# Reading the interface of a minibinder with an ASCH domain protein

The starting design was a 64-residue minibinder that laid two helices and an adjoining loop against an ASCH domain-containing protein from Bacillales.

Starting design: NEELEEFEQQLRDFLREQLAIQEALGLSDNPAEILRNFVKDQEEDFLIDAAHKKIPERVIAEYA

Target: MRAVTIRQPWATLIALGEKRFETRSWATKHRGAIAIHAGKAVDKKACAHPAIKTILSKHGYSTPNDLPIGAVIATGVLMDCWQSFIQEAQVVLESAGRIKNITAFEESLGDYTEGRYAWELDQMNILQKPIPAKGYLSLWNWEESIEGN

Structure prediction before any mutation:
Amino acid sequence: MRAVTIRQPWATLIALGEKRFETRSWATKHRGAIAIHAGKAVDKKACAHPAIKTILSKHGYSTPNDLPIGAVIATGVLMDCWQSFIQEAQVVLESAGRIKNITAFEESLGDYTEGRYAWELDQMNILQKPIPAKGYLSLWNWEESIEGN
Amino acid sequence: NEELEEFEQQLRDFLREQLAIQEALGLSDNPAEILRNFVKDQEEDFLIDAAHKKIPERVIAEYA
Repeated sequence: MRAVTIRQPWATLIALGEKRFETRSWATKHRGAIAIHAGKAVDKKACAHPAIKTILSKHGYSTPNDLPIGAVIATGVLMDCWQSFIQEAQVVLESAGRIKNITAFEESLGDYTEGRYAWELDQMNILQKPIPAKGYLSLWNWEESIEGN
Repeated sequence: NEELEEFEQQLRDFLREQLAIQEALGLSDNPAEILRNFVKDQEEDFLIDAAHKKIPERVIAEYA
């Protein structure tokens, strides 16, 4: 399964379905099944933001140290790769002639600087137990050979 | 060492793929900009040490 490494708390926000777009400086042609790998880095300032802290606390993540790291934490579907544009001082996502707007909250969860990409994620399934894994650059192949599921 | 060689090879593979995507989209294909922006994103997701930080410029220099 293809996987992407994301620092916390953004990886957990994606796993919970609260963050629907992962923003990157680079595009991908991958679509379909994707694993969300939580890297070892934790953005403690983001964890302290009131809206993010409220969401995380609601799901049992009371402190930044409660967040899983160095592990695959969820699987889901990469639906589309959008490019960000600024039109009339608003973020507009474009893919293959299609246009999408995002909420102010979603915009606050990523970097939508013009020319960057937003990867649309859906159908997230949180693993009952994180599966430890080494992270790699870009999209990488995660070998999900562990039996017992 | 093998870890640095693997990192360098991953950067080369990434850049090759991105240049092909940018060309297909009719966008600017500045190899240095693409790779530096990618590494900046990766530094936010990974704890990248000093030995890894010199490798992107070495890869970029191949396109000079």

The binder's first helix ran past target Leu137, Trp26 and Tyr117. Its second helix set Phe38 against target Trp26, Leu137 and Ser138, and offered acidic side chains to target Arg7, Arg24 and Arg116. All structures and binding outcomes here were predicted by computer, and none was measured.

Each round mutated the parent, meaning the best design so far. Residues belong to the binder unless marked as the target's.

## Round 1

Glutamine in place of Leu27 improved predicted binding and was carried forward. This loop leucine had only grazed target Gln83 and Tyr117. Glutamine hydrogen-bonded to both, suggesting that an amide suited these polar groups better than a hydrocarbon.

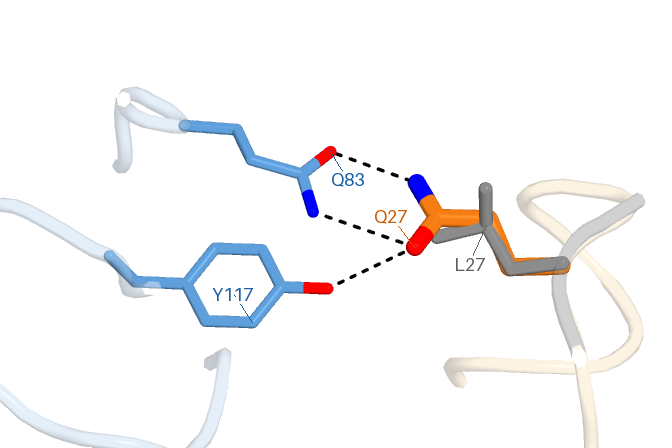
Glutamine (orange) in place of Leu27 (gray), with target Gln83 and Tyr117 (blue). Dashes in these pictures mark polar contacts in a single prediction; only those that persist from model to model count as bonds in the text.

## Round 2

Isoleucine in place of Phe14, in the first helix, scored far below the parent. The ring had rested against target Trp26, whereas isoleucine met target Leu137 and Ser138. Glu6 also lost its salt bridge to target Lys134, and Gln10 its hold on target Leu137. The aromatic pairing may have positioned the whole helix.

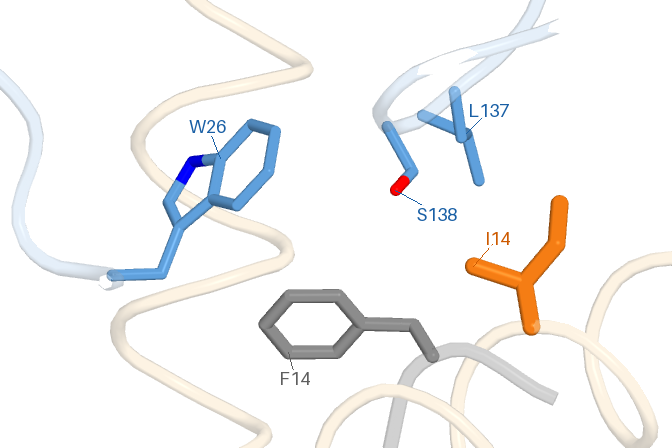
Isoleucine in place of Phe14, with target Trp26, Leu137 and Ser138.

## Round 3

Glycine in place of Phe46 ranked higher and was kept. The loop phenylalanine had covered target Thr5, Gly135, Tyr136 and Leu137, while glycine merely brushed target Ala41. Neighbouring Leu47 took over the vacated patch, although Glu6 and Glu44 lost contacts. Glycine's flexibility perhaps let the loop seat leucine there.

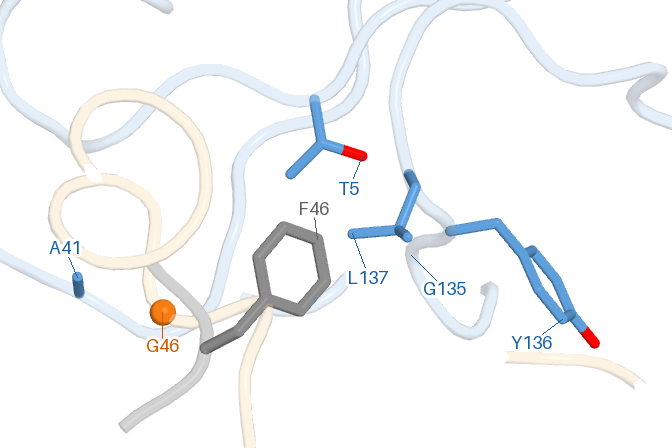
Glycine in place of Phe46, with target Thr5, Ala41 and Gly135 to Leu137.

## Round 4

Aspartate in place of Asn37 left predicted binding essentially unchanged, and the parent stayed. Both versions of this second-helix residue hydrogen-bonded to target Ser25 through their backbone, which probably explained the tolerance.

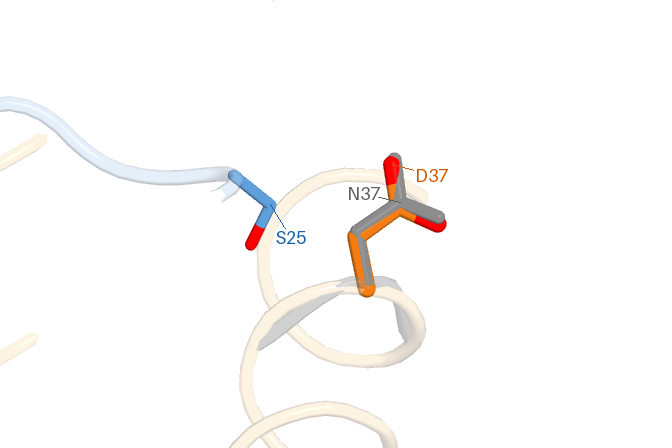
Aspartate in place of Asn37, with target Ser25.

## Round 5

Methionine in place of both Phe7 and Ile21, lysine in place of Glu17 and alanine in place of Leu47 ranked far lower. In the parent, Phe7 met target Leu137, Ile21 lay along target Ala27 to Lys29, and Glu17 skimmed that lysine. Alanine plausibly underfilled Leu47's patch, but the mutant could not be placed reliably, leaving the cause open.

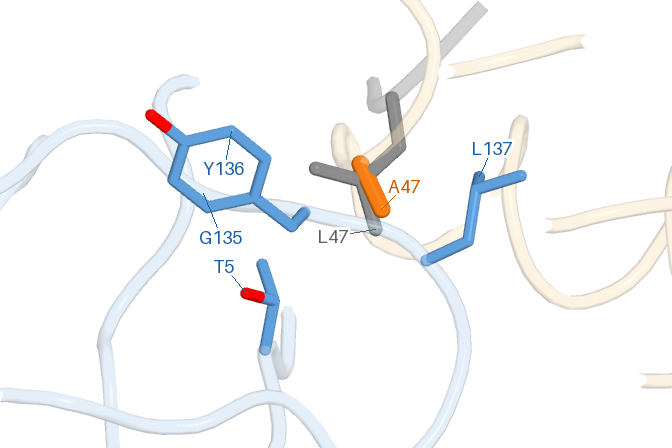
Alanine in place of Leu47, with target Thr5 and Gly135 to Leu137.

## Round 6

Histidine in place of Glu3, valine in place of Leu11, isoleucine in place of Phe14 and leucine in place of Asn37 reduced predicted binding. Position 3 lost a salt bridge to target Lys134, position 14 again left target Trp26, and Gln18 and Ile21 lost contacts. Positions 11 and 37 behaved as before. New packing by Leu25 and Asp41 apparently did not compensate.

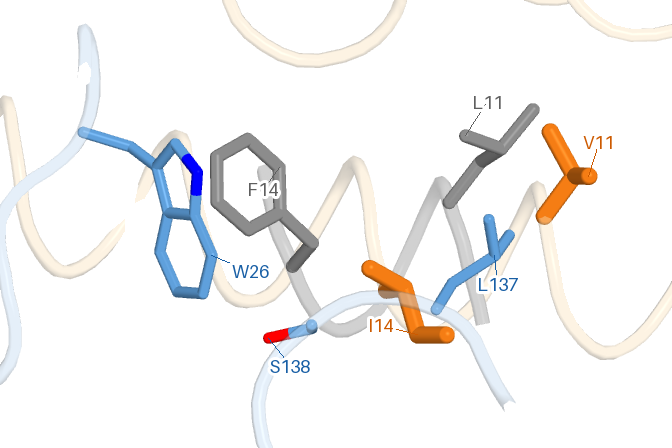
Isoleucine in place of Phe14 and valine in place of Leu11, with target Trp26, Leu137 and Ser138.

## Round 7

With asparagine in place of Gln22, the modelled interface deteriorated sharply. This first-helix glutamine had hydrogen-bonded to target Tyr117. Asparagine offered the same amide on a chain one carbon shorter and made only faint contact, so reach seemed to matter.

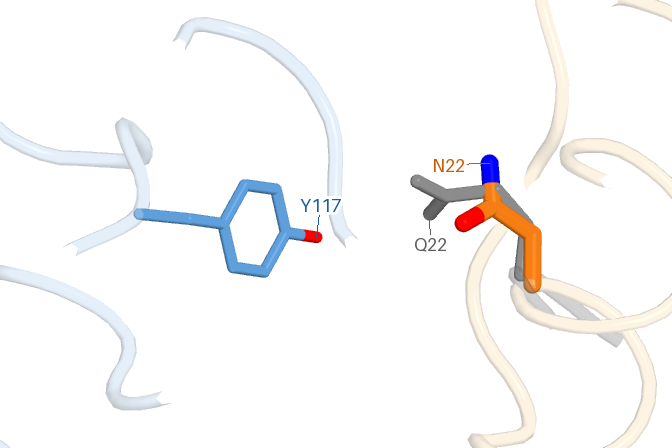
Asparagine in place of Gln22, with target Tyr117.

## Round 8

Alanine in place of Glu17, arginine in place of Leu25, lysine in place of Asn37 and tyrosine in place of Ile48 scored far below the parent. Positions 17 and 48 lost light contacts with target Lys29 and Leu137, respectively. Arginine sat loosely near target Glu94 and Tyr117, and lysine kept the backbone bond. These small changes did not explain the drop, though added positive charge may have suited this basic site poorly.

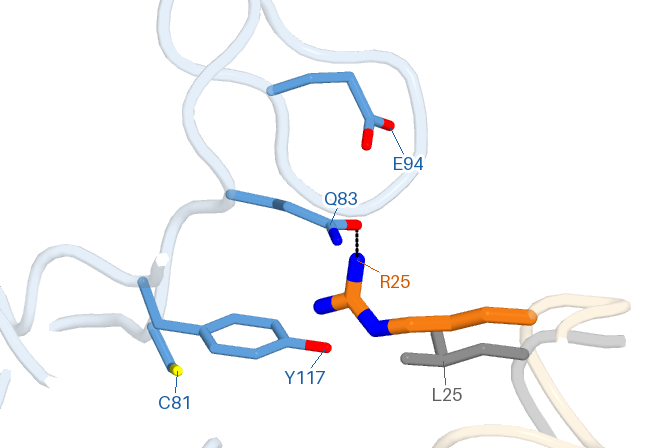
Arginine in place of Leu25, with target Cys81, Gln83, Glu94 and Tyr117.

## Round 9

Methionine in place of Leu11, asparagine in place of Gln22, leucine in place of Phe38 and tyrosine in place of Gln42 greatly reduced predicted binding. No dependable arrangement emerged. Leu11, Phe38 and Gln42 had all bordered target Leu137, but their mutations could not be judged separately, especially as asparagine at 22 had been costly alone.

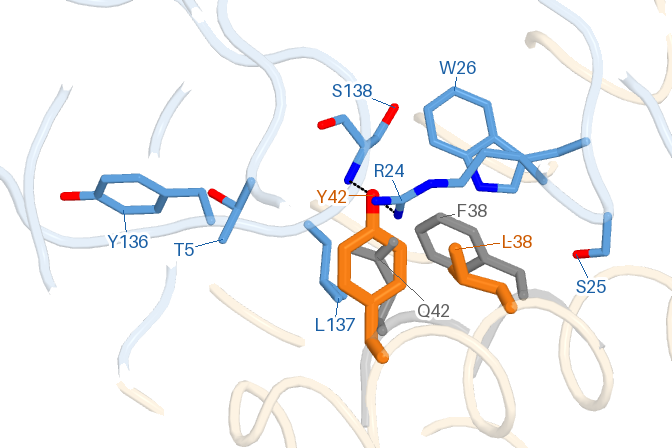
Tyrosine in place of Gln42 and leucine in place of Phe38, with target Arg24, Trp26 and Leu137.

## Round 10

Tryptophan in place of Phe7 was expected to hurt considerably. Phenylalanine, early in the first helix, had leaned on target Leu137, which tryptophan scarcely reached. The larger ring probably could not settle into the same space.

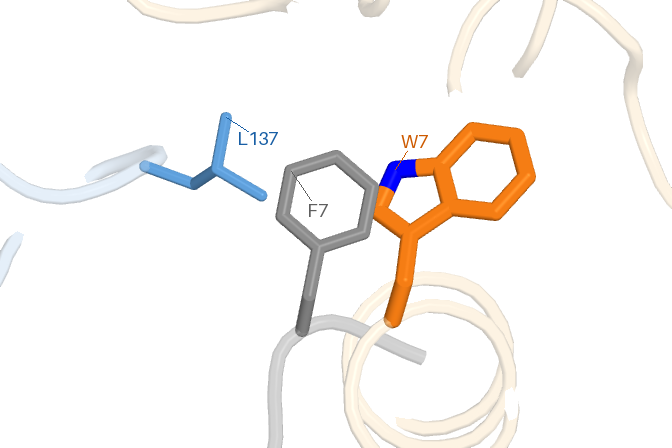
Tryptophan in place of Phe7, with target Leu137.

## Round 11

Tryptophan in place of Gln42 ranked far lower. From the second helix, glutamine had hydrogen-bonded to target Arg24 while lying against target Leu137. The mutant's placement was uncertain, but a bulky ring plausibly crowded a spot suited to a slender polar chain.

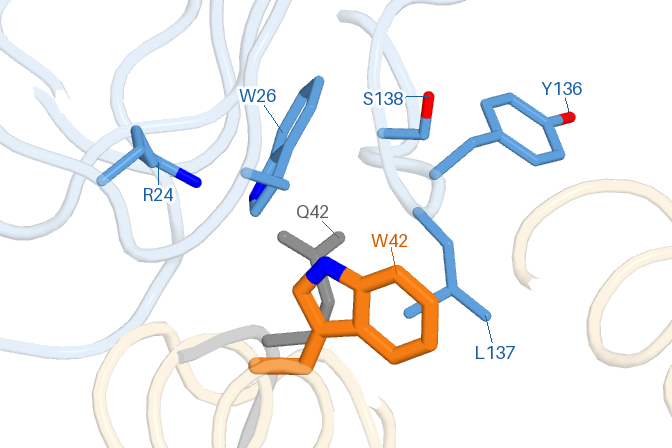
Tryptophan in place of Gln42, with target Arg24, Trp26 and Leu137.

## Round 12

Valine in place of Phe7, glutamate in place of Gln42, serine in place of Asp45 and glutamine in place of Ala64 scored below the parent. Glutamate gained a salt bridge to target Arg24, but serine, ending the second helix, gave up aspartate's bridge to that arginine and its hydrogen bond to the backbone of target Arg7. Glu44 also lost its bridge to target Arg7. Valine only grazed target Leu137, and position 64 stayed clear of the interface. The losses perhaps outweighed the gains, which included contacts by Glu6 and Ile48.

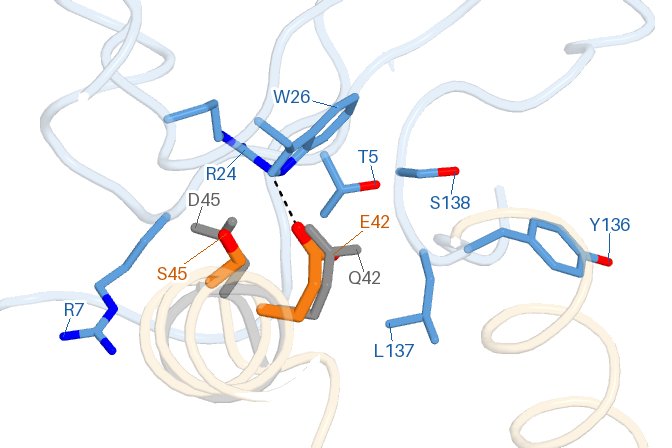
Glutamate in place of Gln42 and serine in place of Asp45, with target Arg7, Arg24 and Leu137.

## Round 13

Proline in place of Ala20, lysine in place of Asp29, aspartate in place of Asn37 and glutamine in place of Asp45 improved the modelled interface, and all four entered the parent. Gln45 kept the hydrogen bond to the backbone of target Arg7 and lay against target Arg24 without a salt bridge. Lys29, in a loop, brushed target Ser25 and Gly115, Asp37 kept its backbone bond, and Pro20 made no lasting contact.

Leu25 settled onto target Tyr117 while Ile21 left target Ala27 and Thr28, possibly because proline bent the first helix. Glu44 lost its salt bridge. No single mutation could be credited with the gain.

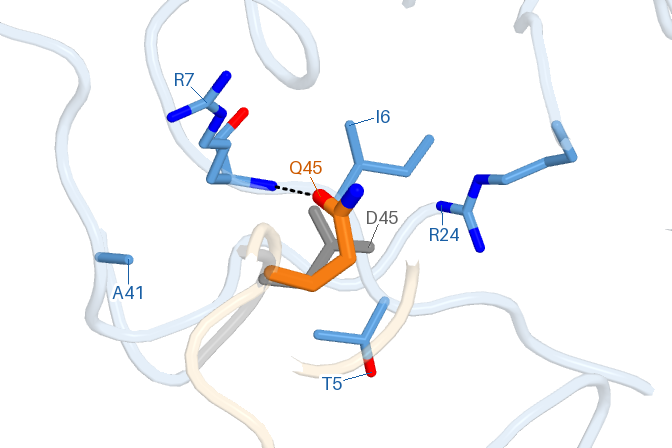
Glutamine in place of Asp45, with target Ile6, Arg7 and Arg24.

## Round 14

Aspartate in place of Glu44 ranked about level with the parent and was not adopted. This second-helix position exchanged glancing contacts with target Arg7 and Ala41 for a hydrogen bond from its backbone to that arginine, apparently to little effect.

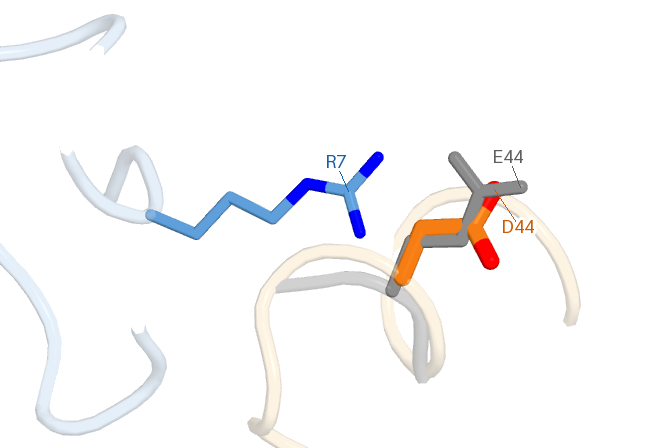
Aspartate in place of Glu44, with target Arg7.

## Round 15

With tyrosine in place of Phe14, arginine in place of Gln22, isoleucine in place of Leu25 and aspartate in place of Glu44, predicted binding fell steeply. The complex could not be modelled with confidence. Since the last mutation had been neutral alone, suspicion fell on the others, which altered the partners of target Trp26 and Tyr117.

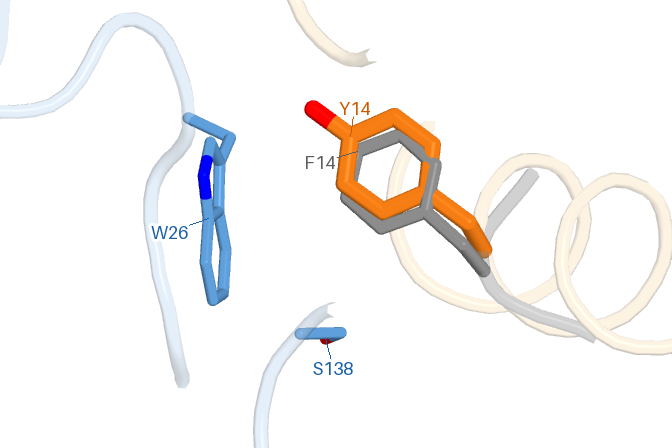
Tyrosine in place of Phe14, with target Trp26 and Ser138.

## Round 16

Valine in place of Phe7 scored about the same as the parent, which was retained. Contact with target Leu137 thinned, but Ile48 moved against that leucine and Glu6 formed a salt bridge with target Lys134, perhaps compensating.

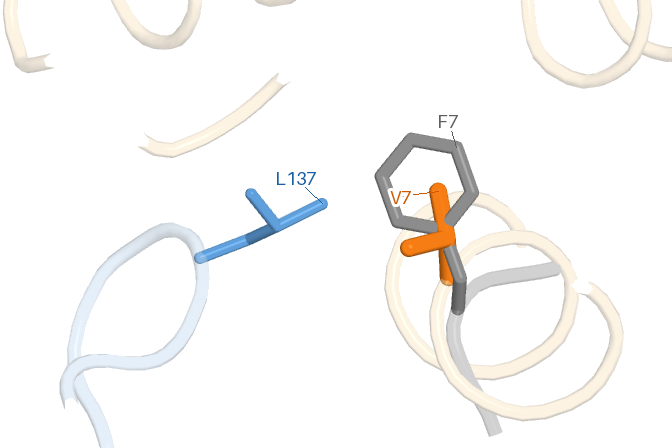
Valine in place of Phe7, with target Leu137.

## Round 17

Glycine in place of Glu3, methionine in place of Gln27, serine in place of Glu44 and valine in place of Leu47 were expected to hurt badly. The first three shed only marginal contacts, and valine met the same target residues as leucine. Gln10 lost its hydrogen bond to the backbone of target Leu137, but the contacts did not fully explain so large a fall.

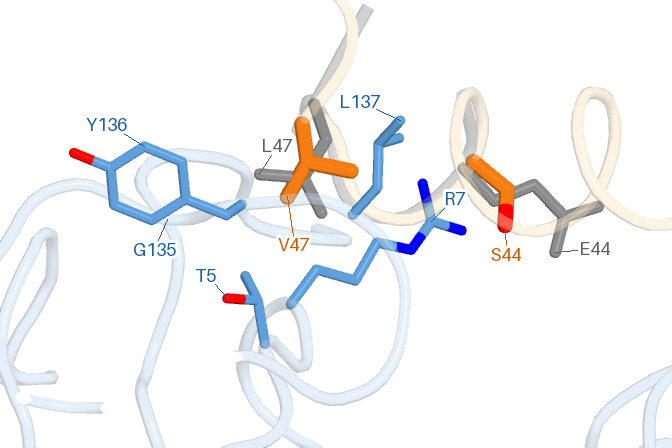
Valine in place of Leu47 and serine in place of Glu44, with target Thr5, Arg7 and Gly135 to Leu137.

## Round 18

Aspartate in place of Glu6 made no appreciable difference to predicted binding and was not kept. Either acid only skimmed target Tyr136, consistent with a peripheral position on the first helix.

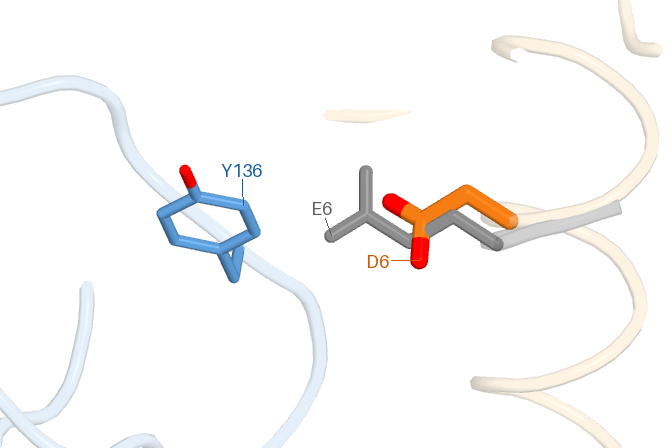
Aspartate in place of Glu6, with target Tyr136.

## Round 19

Leucine in place of Gln18, in the first helix, ranked far below the parent. Leucine still lay against target Trp26 but could not reproduce glutamine's hydrogen bond to the backbone of target Ala27. That bond was probably an important anchor.

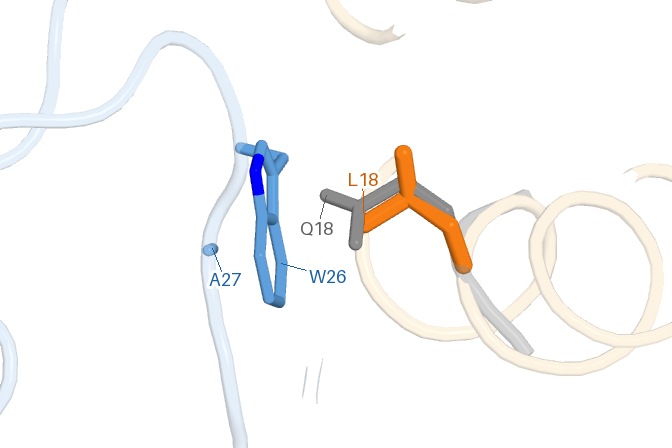
Leucine in place of Gln18, with target Trp26 and Ala27.

## The final design and what the predictions favored

The best design came from round 13 and ranked far above the start, with a confidently predicted interface. It carried Pro20, Gln27, Lys29, Asp37, Gln45 and Gly46.

Final design: NEELEEFEQQLRDFLREQLPIQEALGQSKNPAEILRDFVKDQEEQGLIDAAHKKIPERVIAEYA

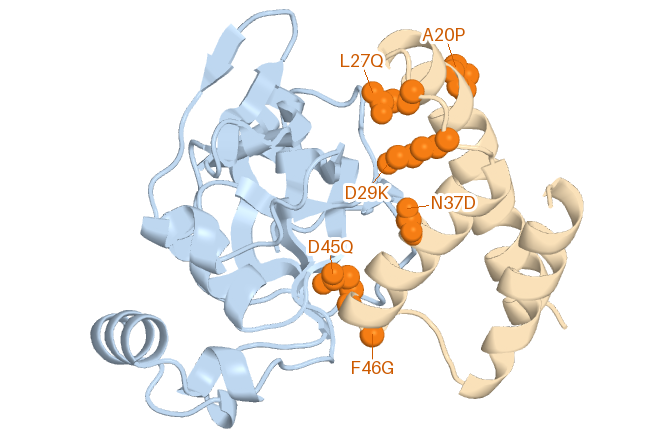
The final complex, with the target pale blue, the binder pale orange and the changed side chains as orange spheres.

The predictions favored a hydrophobic centre: Phe14 and Phe38 against target Trp26, Phe7 and Leu11 around target Leu137, and Leu47, following a glycine, over target Thr5 and Gly135 to Leu137. Around it they favored glutamines able to reach hydrogen-bond partners, most clearly Gln18 to target Ala27 and Gln22 to target Tyr117. Gln10, Gln42 and Gln45 bonded to the target's backbone, and Asp41, never varied, paired with target Ser25 and Arg116. Glutamine was also preferred to leucine at 27, although its hydrogen bonds did not persist.

Aspartate was tolerated at 6, 37 and 44, as was valine at 7. The changes to avoid, by these predictions, were tryptophan at 7 or 42, isoleucine in place of the ring at 14, a shorter amide at 22 and a nonpolar substitute for the amide at 18.